A histidine on a helix of the DUF4283 domain-containing protein from Buddleja alternifolia marked this binding site, with aromatic residues nearby and a strand alongside. Every structure and outcome below came from computation, and no affinity was measured.

Target sequence: MRVLKSNPDFDPKDESPILPIWIKVLGLKPYWFHRQFLFHVASLIGKPLKLDEATTEIANPVMARICVEINILERLQQEIPVQVGDKICTLKIQYEGIS

Starting minibinder: SFRDRHRLEHLRELRAQFERIGRAASVDDVPSDELAAFEQILAALVPSPEMERYFSPEYLRRARELKRDGFRIYRELERRRAR

Backbone model:
């Protein structure tokens, strides 16, 4: 027990790979700036926690900033294709604080 | 995986949301932004063929089922307004 690399300063939760990460979603069409659609996109990346309120307050936003719970040990997706009718619109995902 | 587990949970939440919307008496009773989100999520729900390899077979199967059921809900809801 004492043998864990578990010294008094060690907190197992500090080593959890599941962390709240802010992401930026680029390439969104203007009509996609609904909370439900943005959370749908974020749910493909991880568990969405909240939308940056500036995203919904700015007229004609060009990107969405969403806080998402992510397992950082899993391969992080940099792009998500979204089909719109017969077209594919590829969204770029930027992870703040990771790379 | 955490991501796939949450993706499957997300599909269950979407189904509940679609069913709630489908219980409206008329399409006119659904807030316009909520209806637009419903339409846009349905259109984008199933990944493109070239991106299918990034999703589990379970996710793809359930997403296709939900898209089919969601379109059925949407058509029935629209019929309540049409004459």
């Amino acid at each position: 027990m004492r043998v864990l690399k578990s010294n008094p300063d060690f907190d197992p939760k500090d080593e959890s790979p599941i962390l709240p990460i802010w992401i930026k979603v680029l390439g969104l069409k203007p009509y996609w700036f609904h909370r439900q659609f943005l959370f749908h996109v974020a749910s493909l990346i991880g568990k969405p926690l909240k939308l940056d309120e500036a995203t919904t307050e700015i007229a004609n936003p060009v990107m969405a900033r969403i806080c998402v719970e992510i397992n950082i040990l899993e391969r992080l997706q940099q792009e998500i294709p979204v089909q719109v009718g017969d077209k594919i619109c590829t969204l770029k995902i930027q992870y703040e604080g990771i790379s | 995986s955490f991501r796939d587990r949450h993706r499957l949970e997300h599909l269950r939440e979407l189904r509940a949301q679609f069913e709630r919307i489908g219980r409206a008496a008329s399409v006119d009773d659904v807030p316009s932004d909520e209806l637009a989100a419903f339409e846009q999520i349905l259109a984008a729900l199933v990944p493109s063929p070239e991106m299918e390899r990034y999703f589990s077979p379970e996710y793809l199967r359930r997403a296709r089922e939900l898209k089919r059921d969601g379109f059925r809900i949407y058509r029935e809801l629209e019929r309540r307004r049409a004459r």

That histidine, target H40, sat against binder helices 1 and 2. Each design was compared with the reference, meaning the best design so far.

## Design 1

The replacements were F to E at position 2, H to R at 6, H to Y at 10 and Q to G at 40. On the target, the old residues had met the I18 patch, the S43 to P48 stretch, H40 and S43, and the aromatics Y31, W32 and F37, respectively. Computed binding fell sharply. No reliable pose emerged, so no single replacement could be blamed.

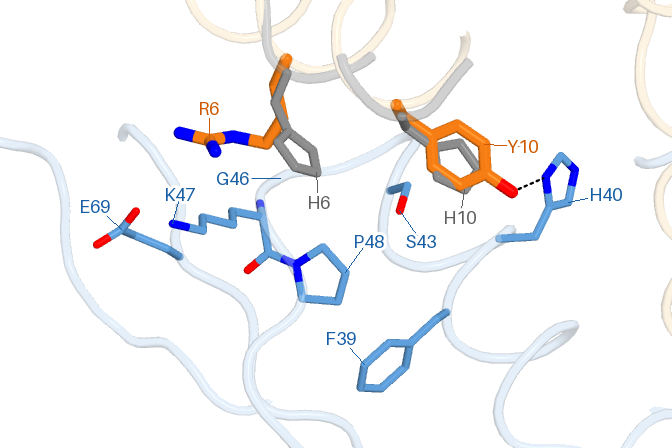
Binder H to Y at 10 and H to R at 6 (old gray, new orange) beside target H40, S43 and K47 (blue). These views use one predicted model apiece and draw its polar contacts as dashes; the text goes by what most predictions agree on, which may be fewer bonds.

## Design 2

F to Y at position 55 altered a loop residue that had grazed target L44. This was predicted to stabilize the complex and became the reference. The tyrosine lightly touched target L44, I80 and P81, so its hydroxyl may have added useful reach while preserving the ring.

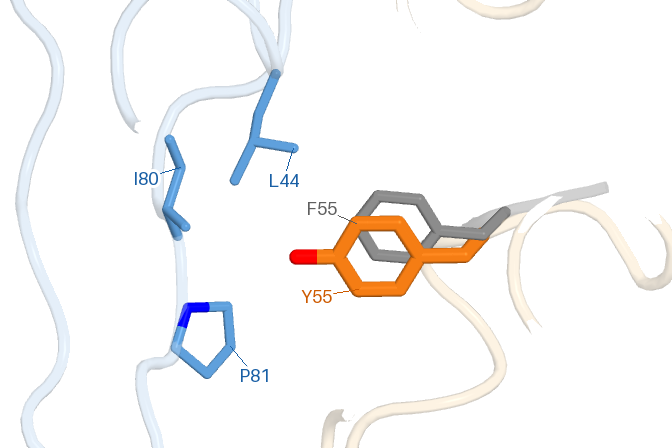
Binder F to Y at 55 near target L44, I80 and P81.

## Design 3

R to N at position 7 came with Q to W at 40, A to Y at 43 and A to E at 44. R7 had hydrogen-bonded to target Q77 and the L44 backbone, Q40 had met the target aromatics, and both alanines had brushed target Q83. The set was predicted to destabilize the complex severely. The pose was uncertain, but three larger side chains on helix 2 plausibly crowded the interface.

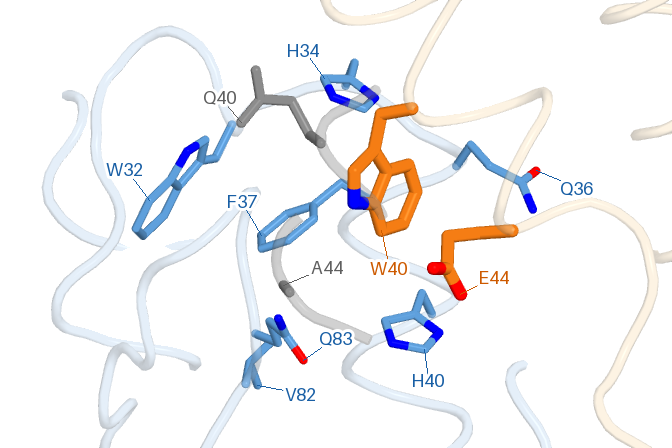
Binder Q to W at 40 and A to E at 44, with target W32, F37 and V82.

## Design 4

This design combined R to D at position 3, H to N at 6, D to Q at 33 and I to W at 41. R3 and H6 had lain along target S43 to P48, D33 had grazed target H34, and I41 had rested against target F37 and H40. Computed binding went far down, and the binder could not be placed reliably. Charge reversal and tryptophan's bulk were both possible causes.

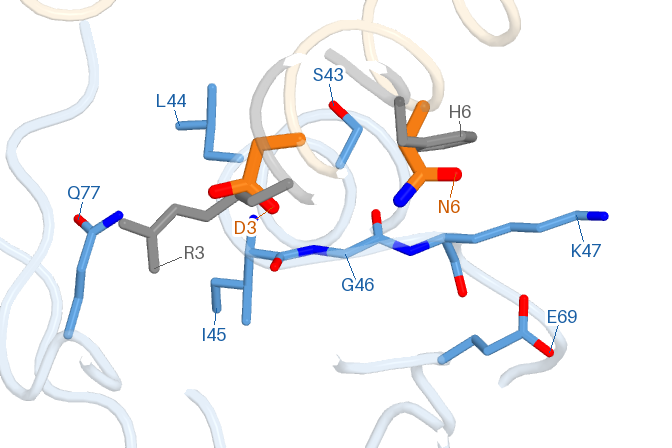
Binder R to D at 3 and H to N at 6, with target L44, I45 and K47.

## Design 5

Q to L at position 40 replaced a helix 2 residue that had contacted target Y31, W32 and F37, hydrogen-bonding to W32. Computed binding held about level, and the reference stayed. Leucine met the same aromatics without the bond, suggesting that nonpolar contact sufficed, though a new bond from binder D33 to target H34 may have compensated.

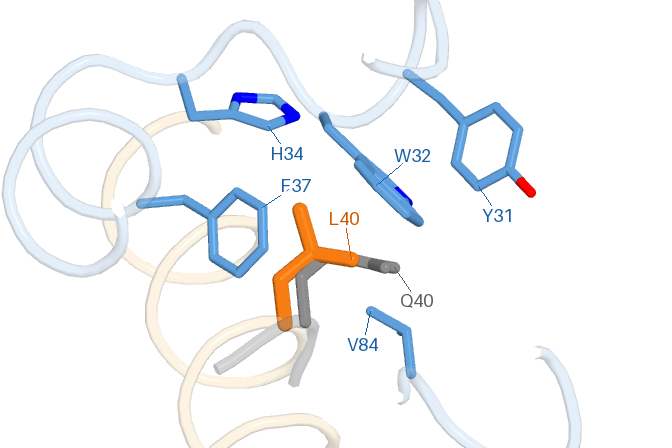
Binder Q to L at 40 among target Y31, W32 and F37.

## Design 6

H to K at position 10 changed a helix 1 residue that had nestled against target H40 and S43 and hydrogen-bonded to both. This alone was predicted to destabilize the complex greatly. Lysine kept only contact with target S43. A flexible, charged chain apparently could not reproduce the ring's shape and hydrogen-bond geometry.

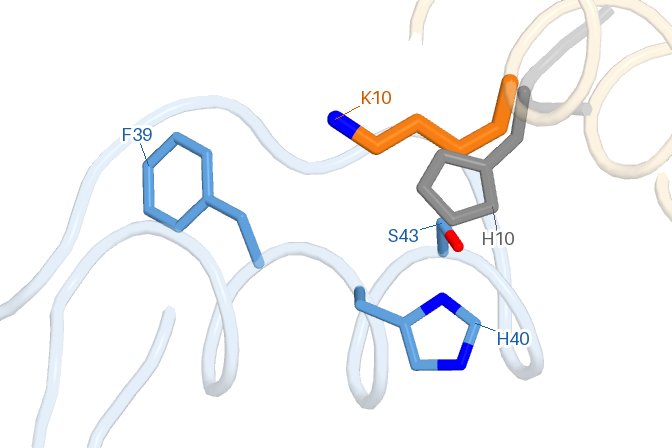
Binder H to K at 10 beside target F39, H40 and S43.

## Design 7

In helix 2, L to I at position 45 altered a residue at the fringe of target H40. Computed binding went down. Isoleucine touched that histidine just as faintly, so the contacts did not explain the loss.

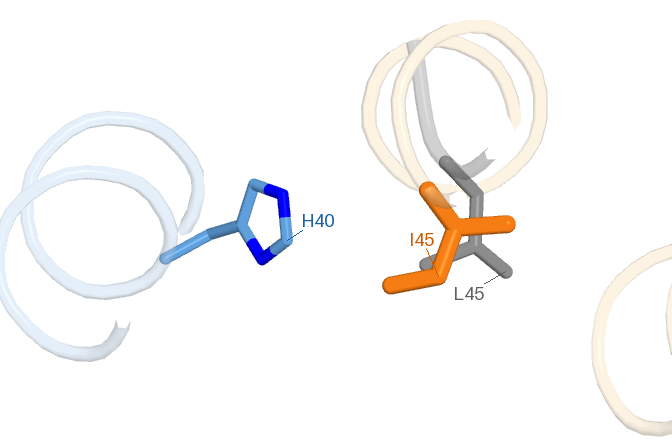
Binder L to I at 45 with target H40.

## Design 8

A to G at position 43 removed a methyl group from a helix 2 residue that had skimmed target Q83. Computed binding went up, and the replacement was kept. G43 formed a backbone-to-backbone hydrogen bond with target Q83, probably because the helix could approach the strand more closely. Elsewhere, target E74 traded bonds to the binder backbone for a hydrogen bond with binder S1 and a salt bridge with binder R3.

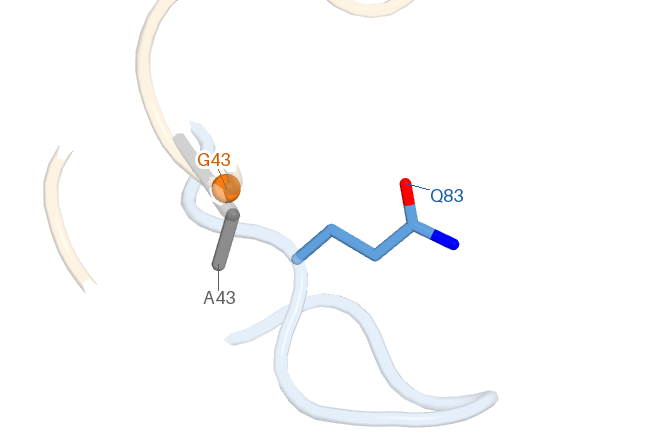
Binder A to G at 43 near target Q83, with the old binder overlaid on the new pose.

## Design 9

E to R at position 50 reversed the charge of a helix 3 residue with no lasting target contact. Predicted stability was essentially unchanged, so the reference stood. The arginine formed a salt bridge with target E79, but such pairs often gain little when they compete with water.

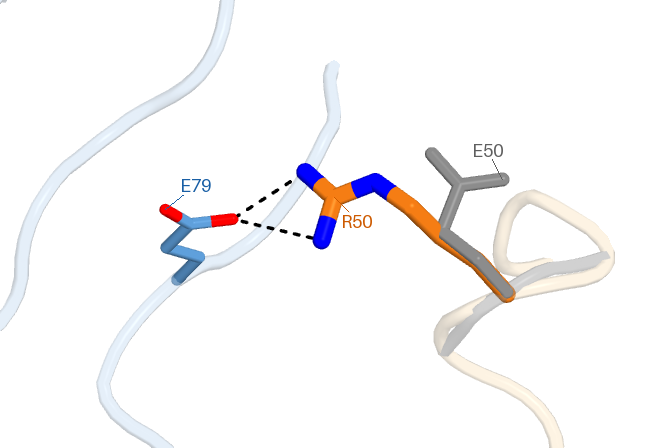
Binder E to R at 50 with target E79.

## Design 10

The replacements were S to I at position 1, R to M at 3, R to N at 7 and Y to F at 59. The first three residues had made polar contacts with target E74, R75, Q77 and L44, and Y59 had leaned on target L44. Computed binding dropped steeply, leaving no trustworthy pose. Loss of helix 1's polar network was a likely cause.

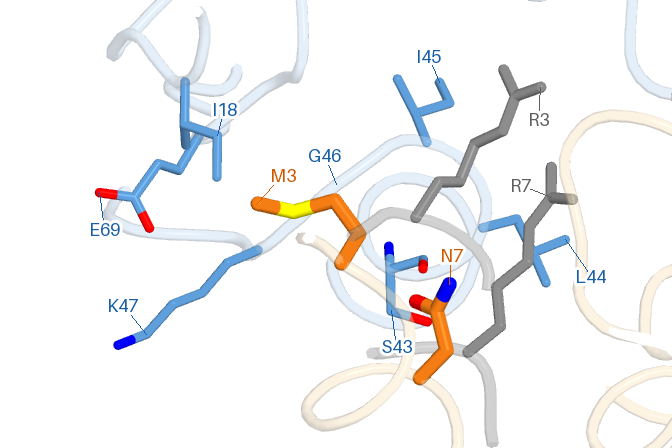
Binder R to M at 3 and R to N at 7 near target L44, I45 and G46.

## Design 11

Q to L at position 40 and E to R at 50 returned, alongside A to T at 44 and V to A at 46. Q40 had met the target aromatics, and A44 had touched target V82 and bonded through its backbone to target H40. The other two had lacked steady contacts. The combination was predicted to stabilize the complex and became the reference.

T44 hydrogen-bonded to target H40 while touching V82, L40 covered target W32 and F37, and R50 paired with target E79. Threonine's hydroxyl and methyl seemed suited to its mixed surroundings, although no design isolated that replacement.

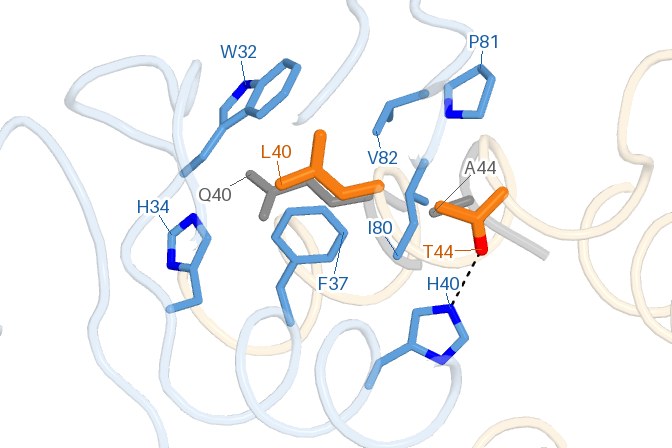
Binder A to T at 44 and Q to L at 40, with target W32, F37, H40 and V82.

## Design 12

A to R at position 16 accompanied T to V at 44, M to N at 51 and R to E at 62. T44 had bonded to target H40, M51 had spanned target Q77, E79 and P81, and the others had no regular partners. Computed binding declined. V44 touched target F37 and V82 without the hydrogen bond, and N51 reached only target P81. Either loss could have mattered.

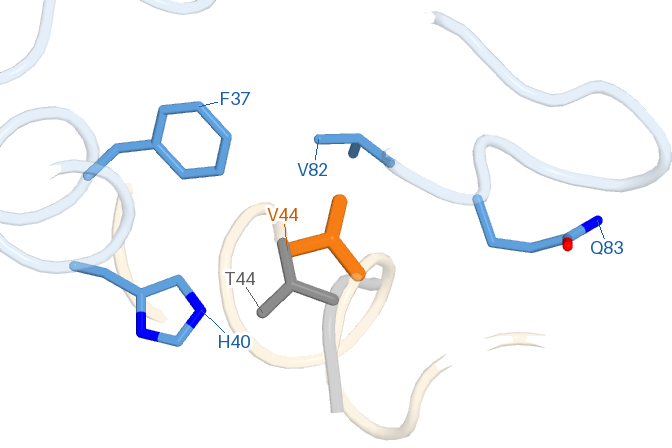
Binder T to V at 44 near target F37, H40 and V82, with the old binder overlaid on the new pose.

## Design 13

This design carried G to A at position 43, T to R at 44, P to A at 47 and E to L at 78. G43 and T44 had bonded to target Q83 and H40, respectively, while the others had made no persistent contact. A large destabilization was predicted, with no dependable pose. Added bulk where helix 2 ran close to the target may have forced them apart.

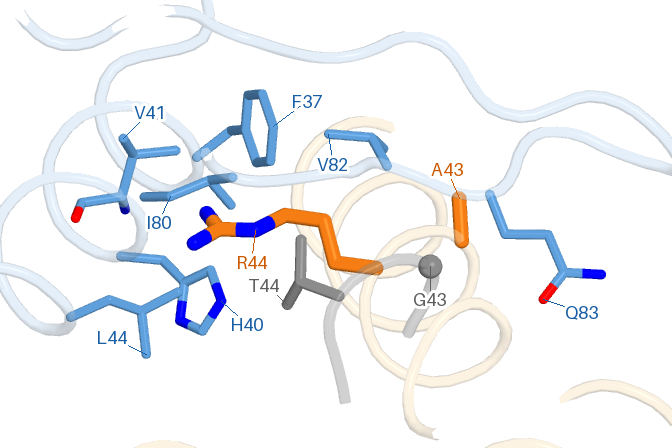
Binder T to R at 44 and G to A at 43, overlaid on the earlier pose beside target H40, V82 and Q83.

## Design 14

H to S at position 6 shortened a helix 1 residue that had covered target S43, G46, K47 and P48. The change was predicted to destabilize the complex. Serine reached only target K47, suggesting that the ring had been useful for filling this surface.

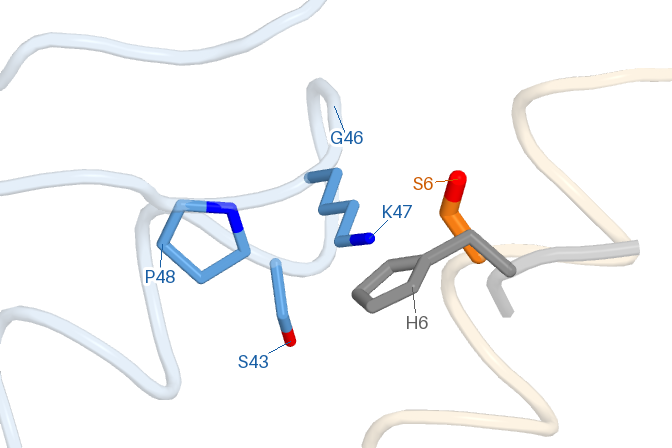
Binder H to S at 6 with target S43, G46, K47 and P48.

## Design 15

R to V at position 7 joined I to S at 41, T to I at 44 and Y to L at 54. R7 had bonded to target L44 and Q77, I41 and T44 had met target H40, and Y54 had lain against target R75 and Q77. Computed binding went down heavily. Binder I44 touched more target residues and S41 bonded to target H40, but V7 and I44 lacked their predecessors' hydrogen bonds. The extra nonpolar contact apparently could not offset the losses.

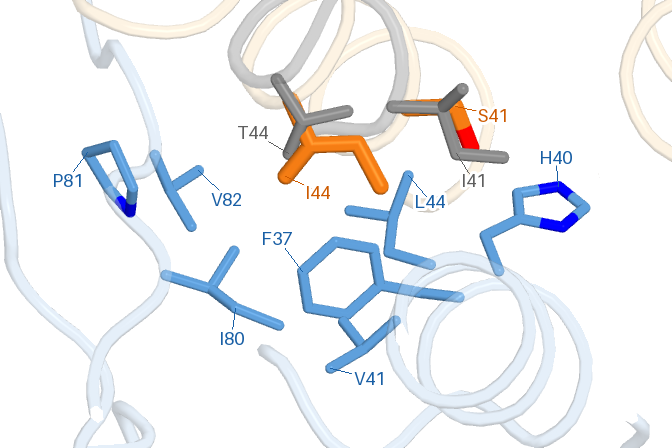
Binder T to I at 44 and I to S at 41, with target F37, H40, V41 and L44.

## Design 16

F to I at position 2 replaced a helix 1 ring lying on target I18, K47 and E69. Computed binding fell. Isoleucine touched target I18 and N71, and binder R3 and H6 lost some packing. The broad ring may have helped seat this end of the helix.

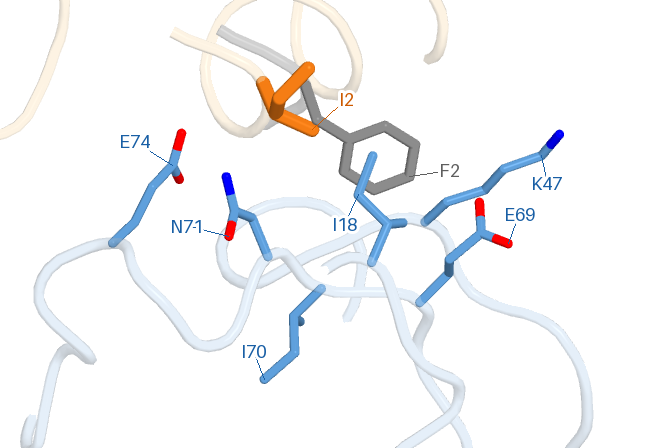
Binder F to I at 2 near target I18, K47, E69 and N71.

## Design 17

Y to F at position 59 removed the hydroxyl from a helix 4 residue that had brushed target L44. Computed binding barely moved, and the reference remained. Phenylalanine sat more fully against that leucine, and the hydroxyl seemed dispensable.

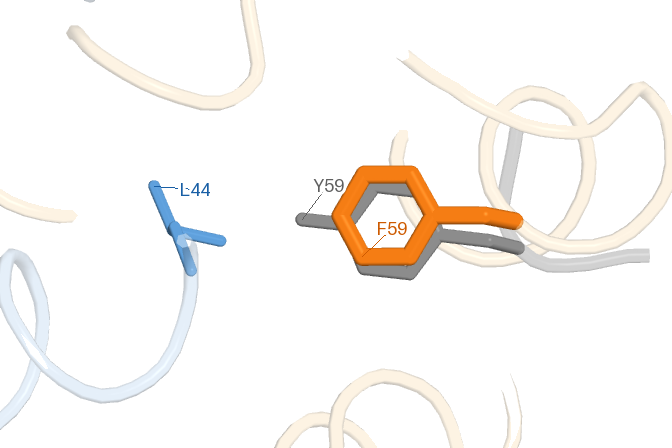
Binder Y to F at 59 with target L44.

## What the predictions favored

Design 11 was the best overall: SFRDRHRLEHLRELRAQFERIGRAASVDDVPSDELAAFELILGTLAPSPRMERYYSPEYLRRARELKRDGFRIYRELERRRAR

It carried L40, G43, T44, A46, R50 and Y55, with a confidently modelled interface and computed binding far above the start.

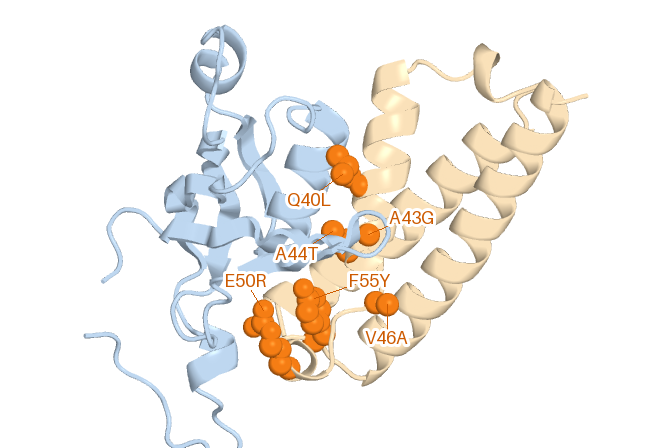
The final complex, with the target pale blue, the binder pale orange and side chains differing from the start as orange spheres.

On binder helix 1, the predictions favored rings: above all H10 against target H40 and S43, then H6 along the S43 to P48 stretch and F2 on the I18 patch. R3 and R7 supplied polar contacts, though they were only replaced in groups.

On helix 2, they favored glycine at 43 beside target Q83 and, less certainly, a small hydrogen-bonding residue at 44 and isoleucine at 41. Position 40 accepted glutamine or leucine, while 45 preferred leucine to isoleucine. Farther along, tyrosine beat phenylalanine at 55, and positions 50 and 59 tolerated the replacements tried.

The predictions argued against giving up the helix 1 rings and, more tentatively, against adding bulk at 43 and 44 or trading hydrogen bonds at 7 and 44 for nonpolar contact.